Substitutions in a minibinder against thymidylate kinase

The target is thymidylate kinase from Epsilonproteobacteria.

Target sequence: MLVIFEGIDCVGKTTQINLLKEIYKDAIVTKEPGGTEFGKKIRNLLLNGDEISKKAELFLFLADRNEHYEKVIKPNLNNLILSDRSFISGISYALTNDKNLNIDELISLNKFALNGHFGDKFIFLKADENTLKNRLFNKKLDNIEKRGIKYLLTVQENMEMILNYLKFEVLKINASDEISNIHAKIKEFIK

Starting binder sequence: MTLEERFAAMTKRELRKEHREYFVAVRFDGDDPDLDMEEYRDKLGASALRLEELEAIEEAEAR

Folding the sequences together gives this model.
Amino acid sequence: MLVIFEGIDCVGKTTQINLLKEIYKDAIVTKEPGGTEFGKKIRNLLLNGDEISKKAELFLFLADRNEHYEKVIKPNLNNLILSDRSFISGISYALTNDKNLNIDELISLNKFALNGHFGDKFIFLKADENTLKNRLFNKKLDNIEKRGIKYLLTVQENMEMILNYLKFEVLKINASDEISNIHAKIKEFIK
Amino acid sequence: MTLEERFAAMTKRELRKEHREYFVAVRFDGDDPDLDMEEYRDKLGASALRLEELEAIEEAEAR
Repeated sequence: MLVIFEGIDCVGKTTQINLLKEIYKDAIVTKEPGGTEFGKKIRNLLLNGDEISKKAELFLFLADRNEHYEKVIKPNLNNLILSDRSFISGISYALTNDKNLNIDELISLNKFALNGHFGDKFIFLKADENTLKNRLFNKKLDNIEKRGIKYLLTVQENMEMILNYLKFEVLKINASDEISNIHAKIKEFIK
Repeated sequence: MTLEERFAAMTKRELRKEHREYFVAVRFDGDDPDLDMEEYRDKLGASALRLEELEAIEEAEAR
């Protein structure tokens, strides 16, 4: 069973995955991007290579996703797989960087990259602006810039839009809720 | 020099290279405890905003 955790930074995905791993000790824990050795090479190409087109960058992220599917997801489909991000993150960040991208085309490209295996269950952790500010910044940094927060909130809006557009089995969680309450909801959802 | 002043002095090409560095760090390295991810997220947001401004200016001038 492939369970995908989606959400922006600092919404508590890692915390919840770790709590589930303590119960389901045979679960496969993984992440995207960079979930394979090939994905680490893609990271280096993006950082150290010549300037490439926005489409070439997008195709490198899709190559990372397919390799992760073939090497990590596909061999373990008979087990519980807990994945920190997948294609919802990929599309949402791409749309935030380039509003002119076609959503249906991006979904079709990801369907091809995943051989149609998008995921069995989706967990979306959503944070409001105040929760995000409190978690991303130490309280001694009260005057920090809004730009990073606004960018991440836009990514989150795109994640929710895509999840609403696609008809997957989705559990939507308020990230400001207590860790134990979130954990209990997730446990019940993935039973 | 502020981040805004630094990015305002860059060409679009230079700023795309900076933005990609920040984008790759946020996408791949978000769990790395040795990186200042708050700084990378702030730079990602600032560079994305400035690129949007430059693209809007170019579209307006092309008319």

All structures and binding effects described here are predicted by computer, not measured.

Introducing p.His19Phe into the starting design, the first template, is predicted to lower binding sharply. The binder's His19, in helix 2, only grazes target Asn97, and with phenylalanine the complex cannot be modelled reliably. A purely hydrophobic ring may suit this polar neighbor poorly, but so faint a contact does not explain so large a loss.

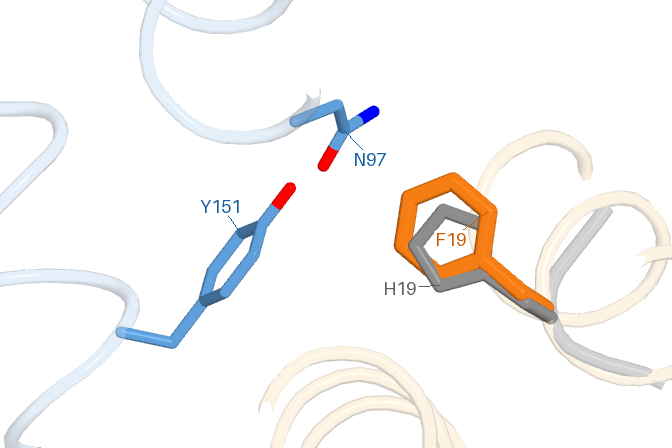
The p.His19Phe variant laid onto the template's pose near target Asn97 and Tyr151, with the old side chain gray, the new one orange and target residues blue. These views use one predicted model apiece and draw its polar contacts as dashes; only those that persist from model to model count as bonds in the text.

The candidate with p.Glu38Tyr and p.Leu44Val is predicted to bind about as well as the template. In binder helix 3, Glu38 rests against target Leu136 and Phe137, whereas tyrosine finds no lasting partner. Val44 still reaches target Tyr151, as leucine does. Binder Asp31 gains salt bridges to target Lys13 and Arg85, perhaps offsetting the lost packing. Neither substitution is kept.

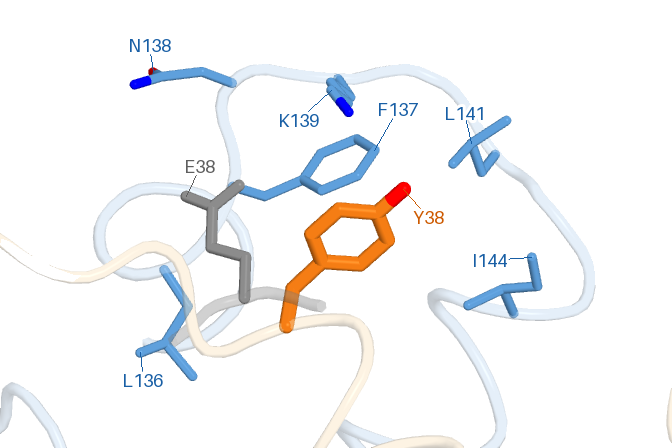
Substitution p.Glu38Tyr beside target Leu136, Phe137 and Asn138.

For p.Val24Ala, the predicted verdict is strongly unfavorable. Binder Val24, in helix 2, sits against target Leu46 and Leu47, and the alanine candidate has no dependable pose. A lone methyl group is probably too small to cover this hydrophobic patch.

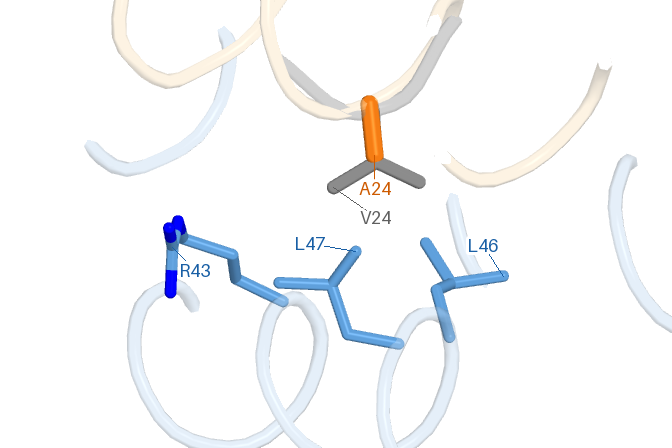
The p.Val24Ala variant laid onto the template's pose beside target Arg43, Leu46 and Leu47.

With p.Glu52Arg in place, predicted binding is about the same as for the template, which stays. Binder Glu52, in helix 3, forms a salt bridge with target Lys99, while arginine merely brushes Asn97 and Lys99. Since reversing the charge costs so little, this bridge probably contributes little, as is common for ion pairs exposed to water.

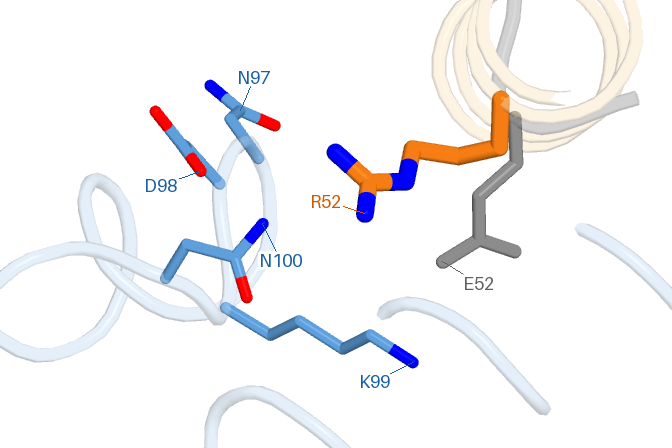
Substitution p.Glu52Arg near target Asn97 and Lys99.

Introducing p.Arg20Trp is expected to weaken binding greatly. Binder Arg20, in helix 2, lies against target Leu46 and Ile52, and tryptophan leaves the placement of the binder uncertain. Arginine can lay its flexible hydrocarbon stem on such residues while keeping its charged tip clear, a fit that a broad, rigid ring may be unable to copy.

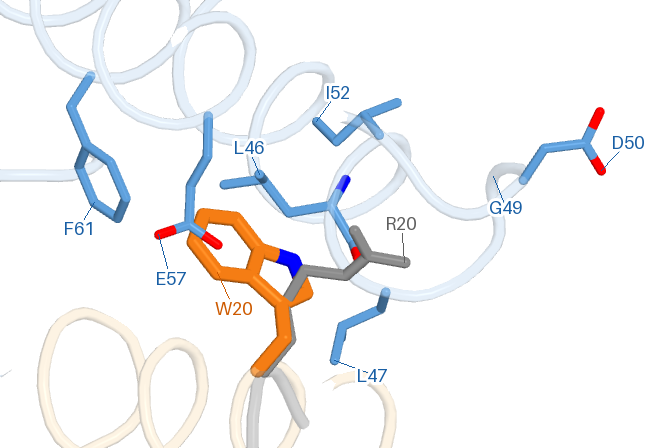
The p.Arg20Trp variant laid onto the template's pose near target Leu46, Ile52 and Glu57.

The p.Glu21Met candidate is a better predicted binder than the template and replaces it. At this helix 2 position, glutamate and methionine both make only glancing contact with target Leu47. Nearby, binder Arg16 now packs against target Lys54 and binder Arg20 against target Glu57, while binder Val26 eases off target Tyr93. Removing a charge beside a leucine may help the helix settle, but the contact at position 21 does not itself explain the gain.

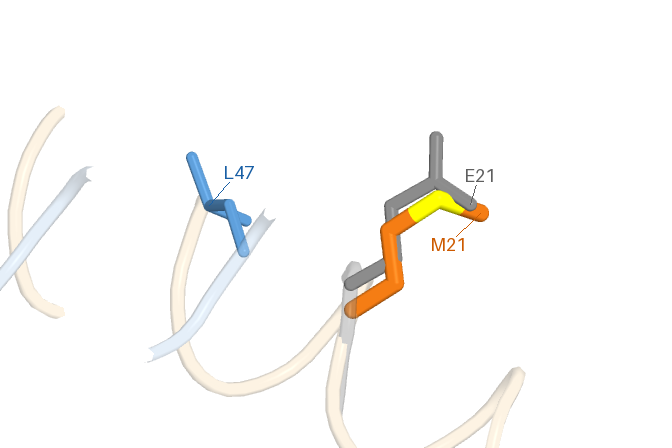
Substitution p.Glu21Met beside target Leu47.

For p.Arg27Trp with p.Asp42Arg, the computed verdict is strongly unfavorable. Binder Arg27, in helix 2, lies against target Pro33, Phe61 and Tyr93, close to the like charge of Arg65. Tryptophan keeps Pro33 and Tyr93 and reaches Arg85 and Ser89, but leaves Phe61. In helix 3, Asp42's salt bridge to target Arg147 gives way to one from Arg42 to target Glu145, near the positive target Lys139. The binder shifts, and the contacts just gained by its Arg16 and Arg20 disappear. Either substitution could be responsible.

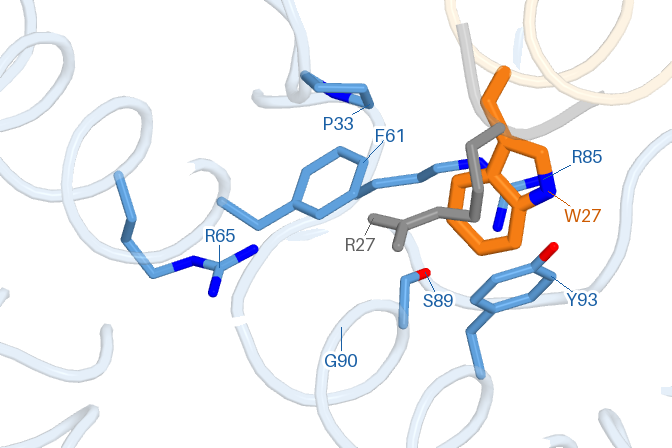
Substitution p.Arg27Trp among target Pro33, Phe61, Arg65, Arg85 and Tyr93.

With p.Arg16Lys and p.Gly30Ala in place, predicted binding is far weaker than for the template. Binder Arg16, in helix 2, packs against target Lys54 despite their shared charge, and Gly30, in the following loop, skims target Asp9. The candidate yields no trustworthy pose. Lysine retains the repulsion, and alanine may restrict a turn that needs glycine's flexibility, but their effects cannot be separated.

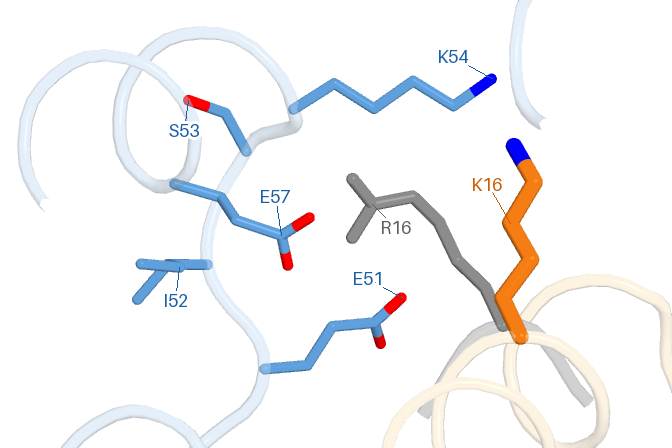
Substitution p.Arg16Lys near target Glu51, Lys54 and Glu57.

Introducing p.Arg13Lys and p.Ala46Asn is predicted to leave binding roughly intact. In binder helix 2, Arg13 forms a salt bridge with target Glu51, which lysine hardly reaches. In helix 3, Asn46 keeps alanine's packing against target Arg147 and adds a hydrogen bond to it, while binder Asp42 loses its bridge to that arginine. These polar gains and losses may cancel, and the template is unchanged.

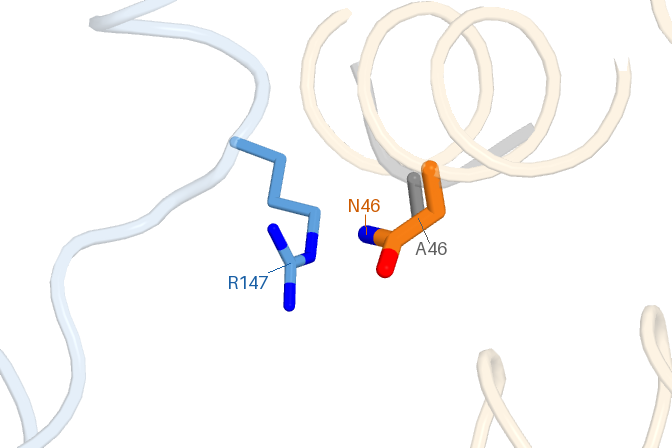
Substitution p.Ala46Asn beside target Arg147.

The p.Lys17Arg candidate is a worse predicted binder than the template. Binder Lys17, in helix 2, has no consistent partner, and arginine comes only fleetingly to target Glu51. Binder Arg16 also loses its packing against target Lys54. That may account for the decline, since the new approach to an opposite charge brings no salt bridge in return.

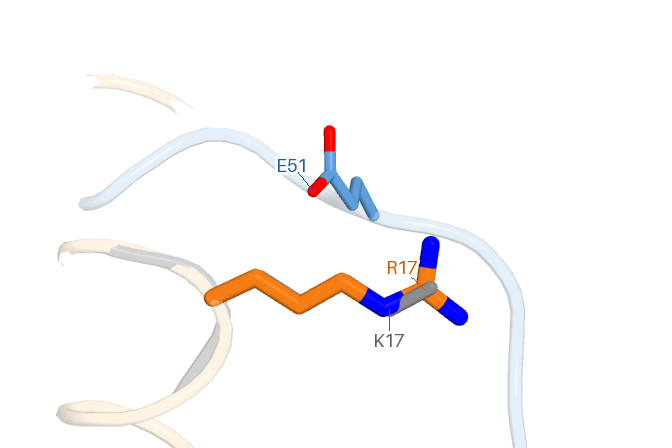
Substitution p.Lys17Arg near target Glu51.

For p.Phe28Met with p.Asp42Glu, the predicted verdict is strongly unfavorable. Binder Phe28, in helix 2, fills a pocket lined by target Pro33, Gly34, Arg43, Leu46 and Phe61, and Asp42 pairs with target Arg147. No reliable complex emerges for the candidate. Losing a flat ring from a largely hydrophobic pocket seems the likelier cause, although the longer acid at position 42 may contribute.

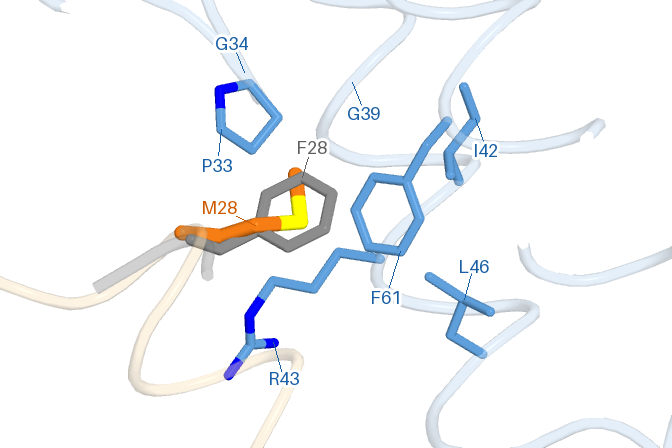
Substitution p.Phe28Met among target Pro33, Gly34, Arg43, Leu46 and Phe61.

With p.Arg16Trp and p.Glu38Arg in place, predicted binding is far stronger than for the template, and this candidate takes over, carrying Met21 with it. Binder position 16 leaves target Lys54, ending a like-charge pairing, and lays its new ring against target Asp50 and Glu51. Binder Arg38 keeps glutamate's contact with target Phe137 and extends to Asn138.

The pose shifts too. Leu3, in binder helix 1, now packs against target Asp142 and Ile144 and forms a backbone hydrogen bond to Asp142, while binder Phe23 leaves target Tyr93 and Asn97. Less repulsion and a new foothold for helix 1 plausibly explain the gain, but neither substitution can be credited alone.

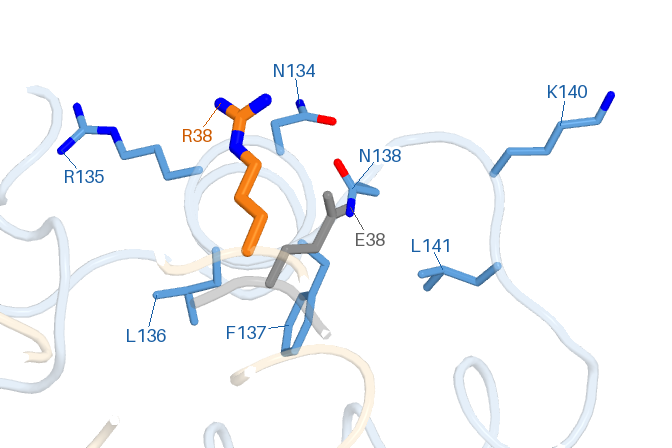
Substitution p.Glu38Arg beside target Leu136, Phe137 and Asn138.

Introducing p.Asp31Ala is predicted to lower binding steeply. In this template, binder Asp31 reaches from its loop to form salt bridges with target Lys13 and Arg85, and has a backbone hydrogen bond to Thr14. Alanine retains only a faint touch on Thr14. The bridges appear to outweigh any repulsion from nearby target Asp9 and Asp84, so a carboxylate seems well suited here.

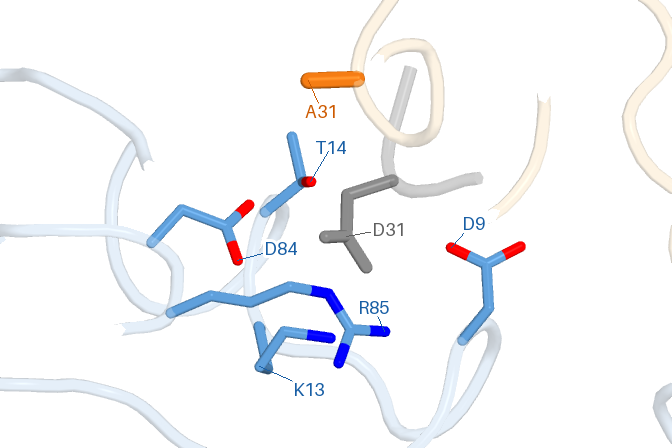
Substitution p.Asp31Ala among target Asp9, Lys13, Thr14, Asp84 and Arg85.

The candidate with p.Glu4Asp and p.Leu44His is a far worse predicted binder than the template. In binder helix 1, the shorter Asp4 keeps glutamate's salt bridge to target Arg147 but no longer packs against Ile144, and neighboring Leu3 loses its hold on target Asp142 and Glu145. Binder His44 still meets target Tyr151, though it is more polar than the leucine or valine tolerated there. The loosened helix 1 is a plausible cause, but histidine may share the blame.

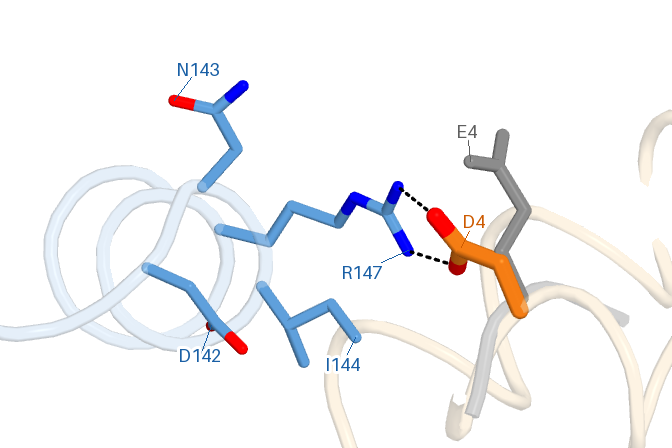
Substitution p.Glu4Asp near target Asp142, Ile144 and Arg147.

For p.Val26Leu, the modelled verdict is strongly unfavorable. Binder Val26, in helix 2, lightly touches target Asp9 and Tyr93, and leucine keeps only the touch on Asp9. The local change is too small to explain the loss. Farther away, binder Trp16 gains contacts with target Lys54 and Asn97 while binder Leu3 lets go of target Asp142 and Glu145, suggesting that the extra bulk alters how the whole binder sits.

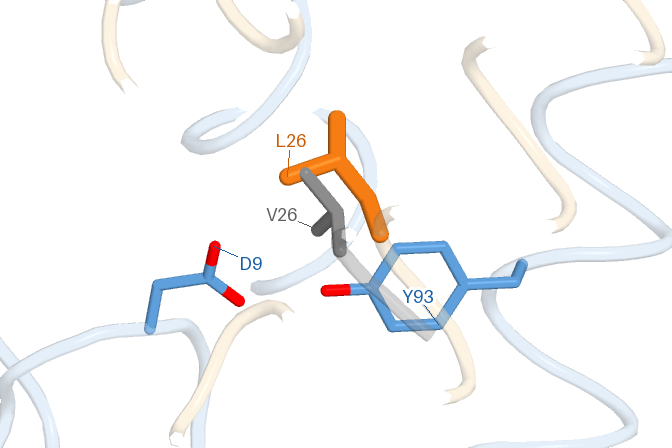
Substitution p.Val26Leu near target Asp9 and Tyr93.

With p.Arg27Tyr in place, predicted binding is weaker than for the template. The tyrosine keeps arginine's packing against target Phe61 and Tyr93, removes the like charge near Arg65, adds Pro33 and Ser89, and hydrogen-bonds to the backbone of Gly90. Yet the pose shifts, and binder Leu3 comes away from target Asp142 and Ile144. Both candidates with a ring here move the binder, so richer local contacts may come at the expense of the overall fit.

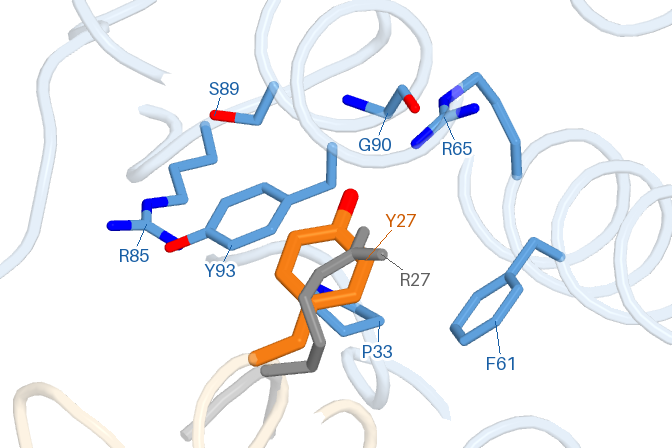
Substitution p.Arg27Tyr among target Pro33, Phe61, Ser89, Gly90 and Tyr93.

Introducing p.Gly30Ser is expected to lower binding. Serine, like glycine, only skims target Asp9, but adjacent binder Asp31 loses its salt bridge to target Lys13 and gains one to target Lys31. Binder Trp16 also leaves target Asp50. A side chain at position 30 may reshape the loop and redirect Asp31, an idea consistent with the earlier candidate containing alanine here.

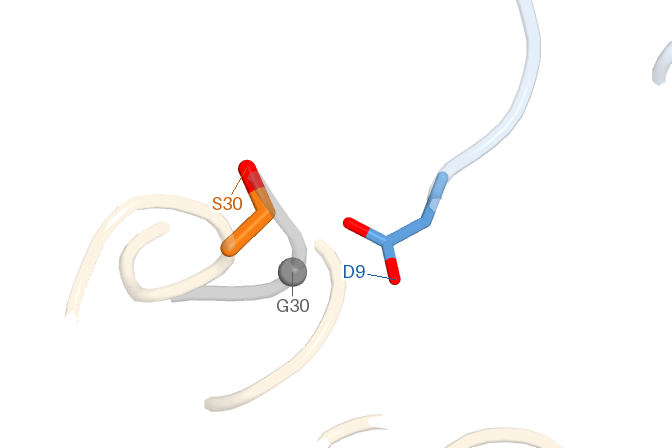
Substitution p.Gly30Ser near target Asp9.

The best design overall carries p.Arg16Trp, p.Glu21Met and p.Glu38Arg. It has a confidently modelled interface and is predicted to bind far better than the starting design.

Final binder sequence: MTLEERFAAMTKRELWKEHRMYFVAVRFDGDDPDLDMREYRDKLGASALRLEELEAIEEAEAR

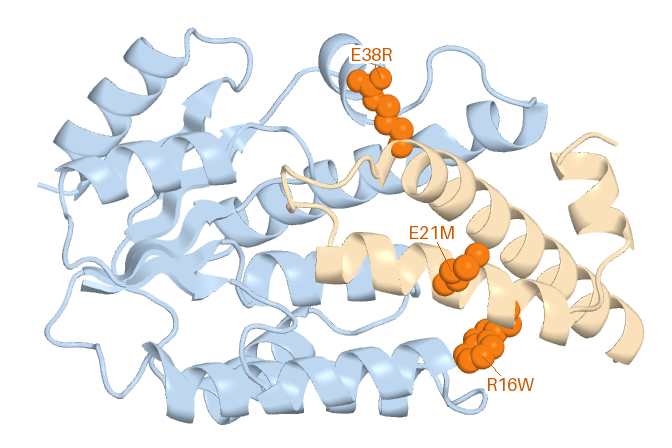
The whole final complex, with the target pale blue, the binder pale orange and the side chains that differ from the start as orange spheres.

The predictions favor a binder whose helix 2 covers the target's hydrophobic surface around Leu46, Leu47 and Phe61. Binder position 24 needs more bulk than alanine offers, and valine serves. Phenylalanines at 23 and 28 complete this core, although 23 is untested and 28 is changed only in a pair. Flexible arginines are favored over the rings tried at 20 and 27, and methionine over glutamate at 21.

In the binder's loop, the predictions favor glycine at 30 and aspartate at 31, facing target Lys13 and Arg85. They also favor Trp16 and Arg38 together, in a pose where binder Leu3 and Glu4 hold the target stretch from Asp142 to Arg147. Binder position 44 accepts leucine or valine against target Tyr151, and the salt bridges from binder positions 13 and 52 appear dispensable.

The changes to avoid, by these predictions, are trimming the hydrophobic core, removing the charge of binder Asp31, and enlarging the lightly contacting binder residues at 17, 19, 26 and 30. An added contact seems worthwhile only when the rest of the binder stays well seated.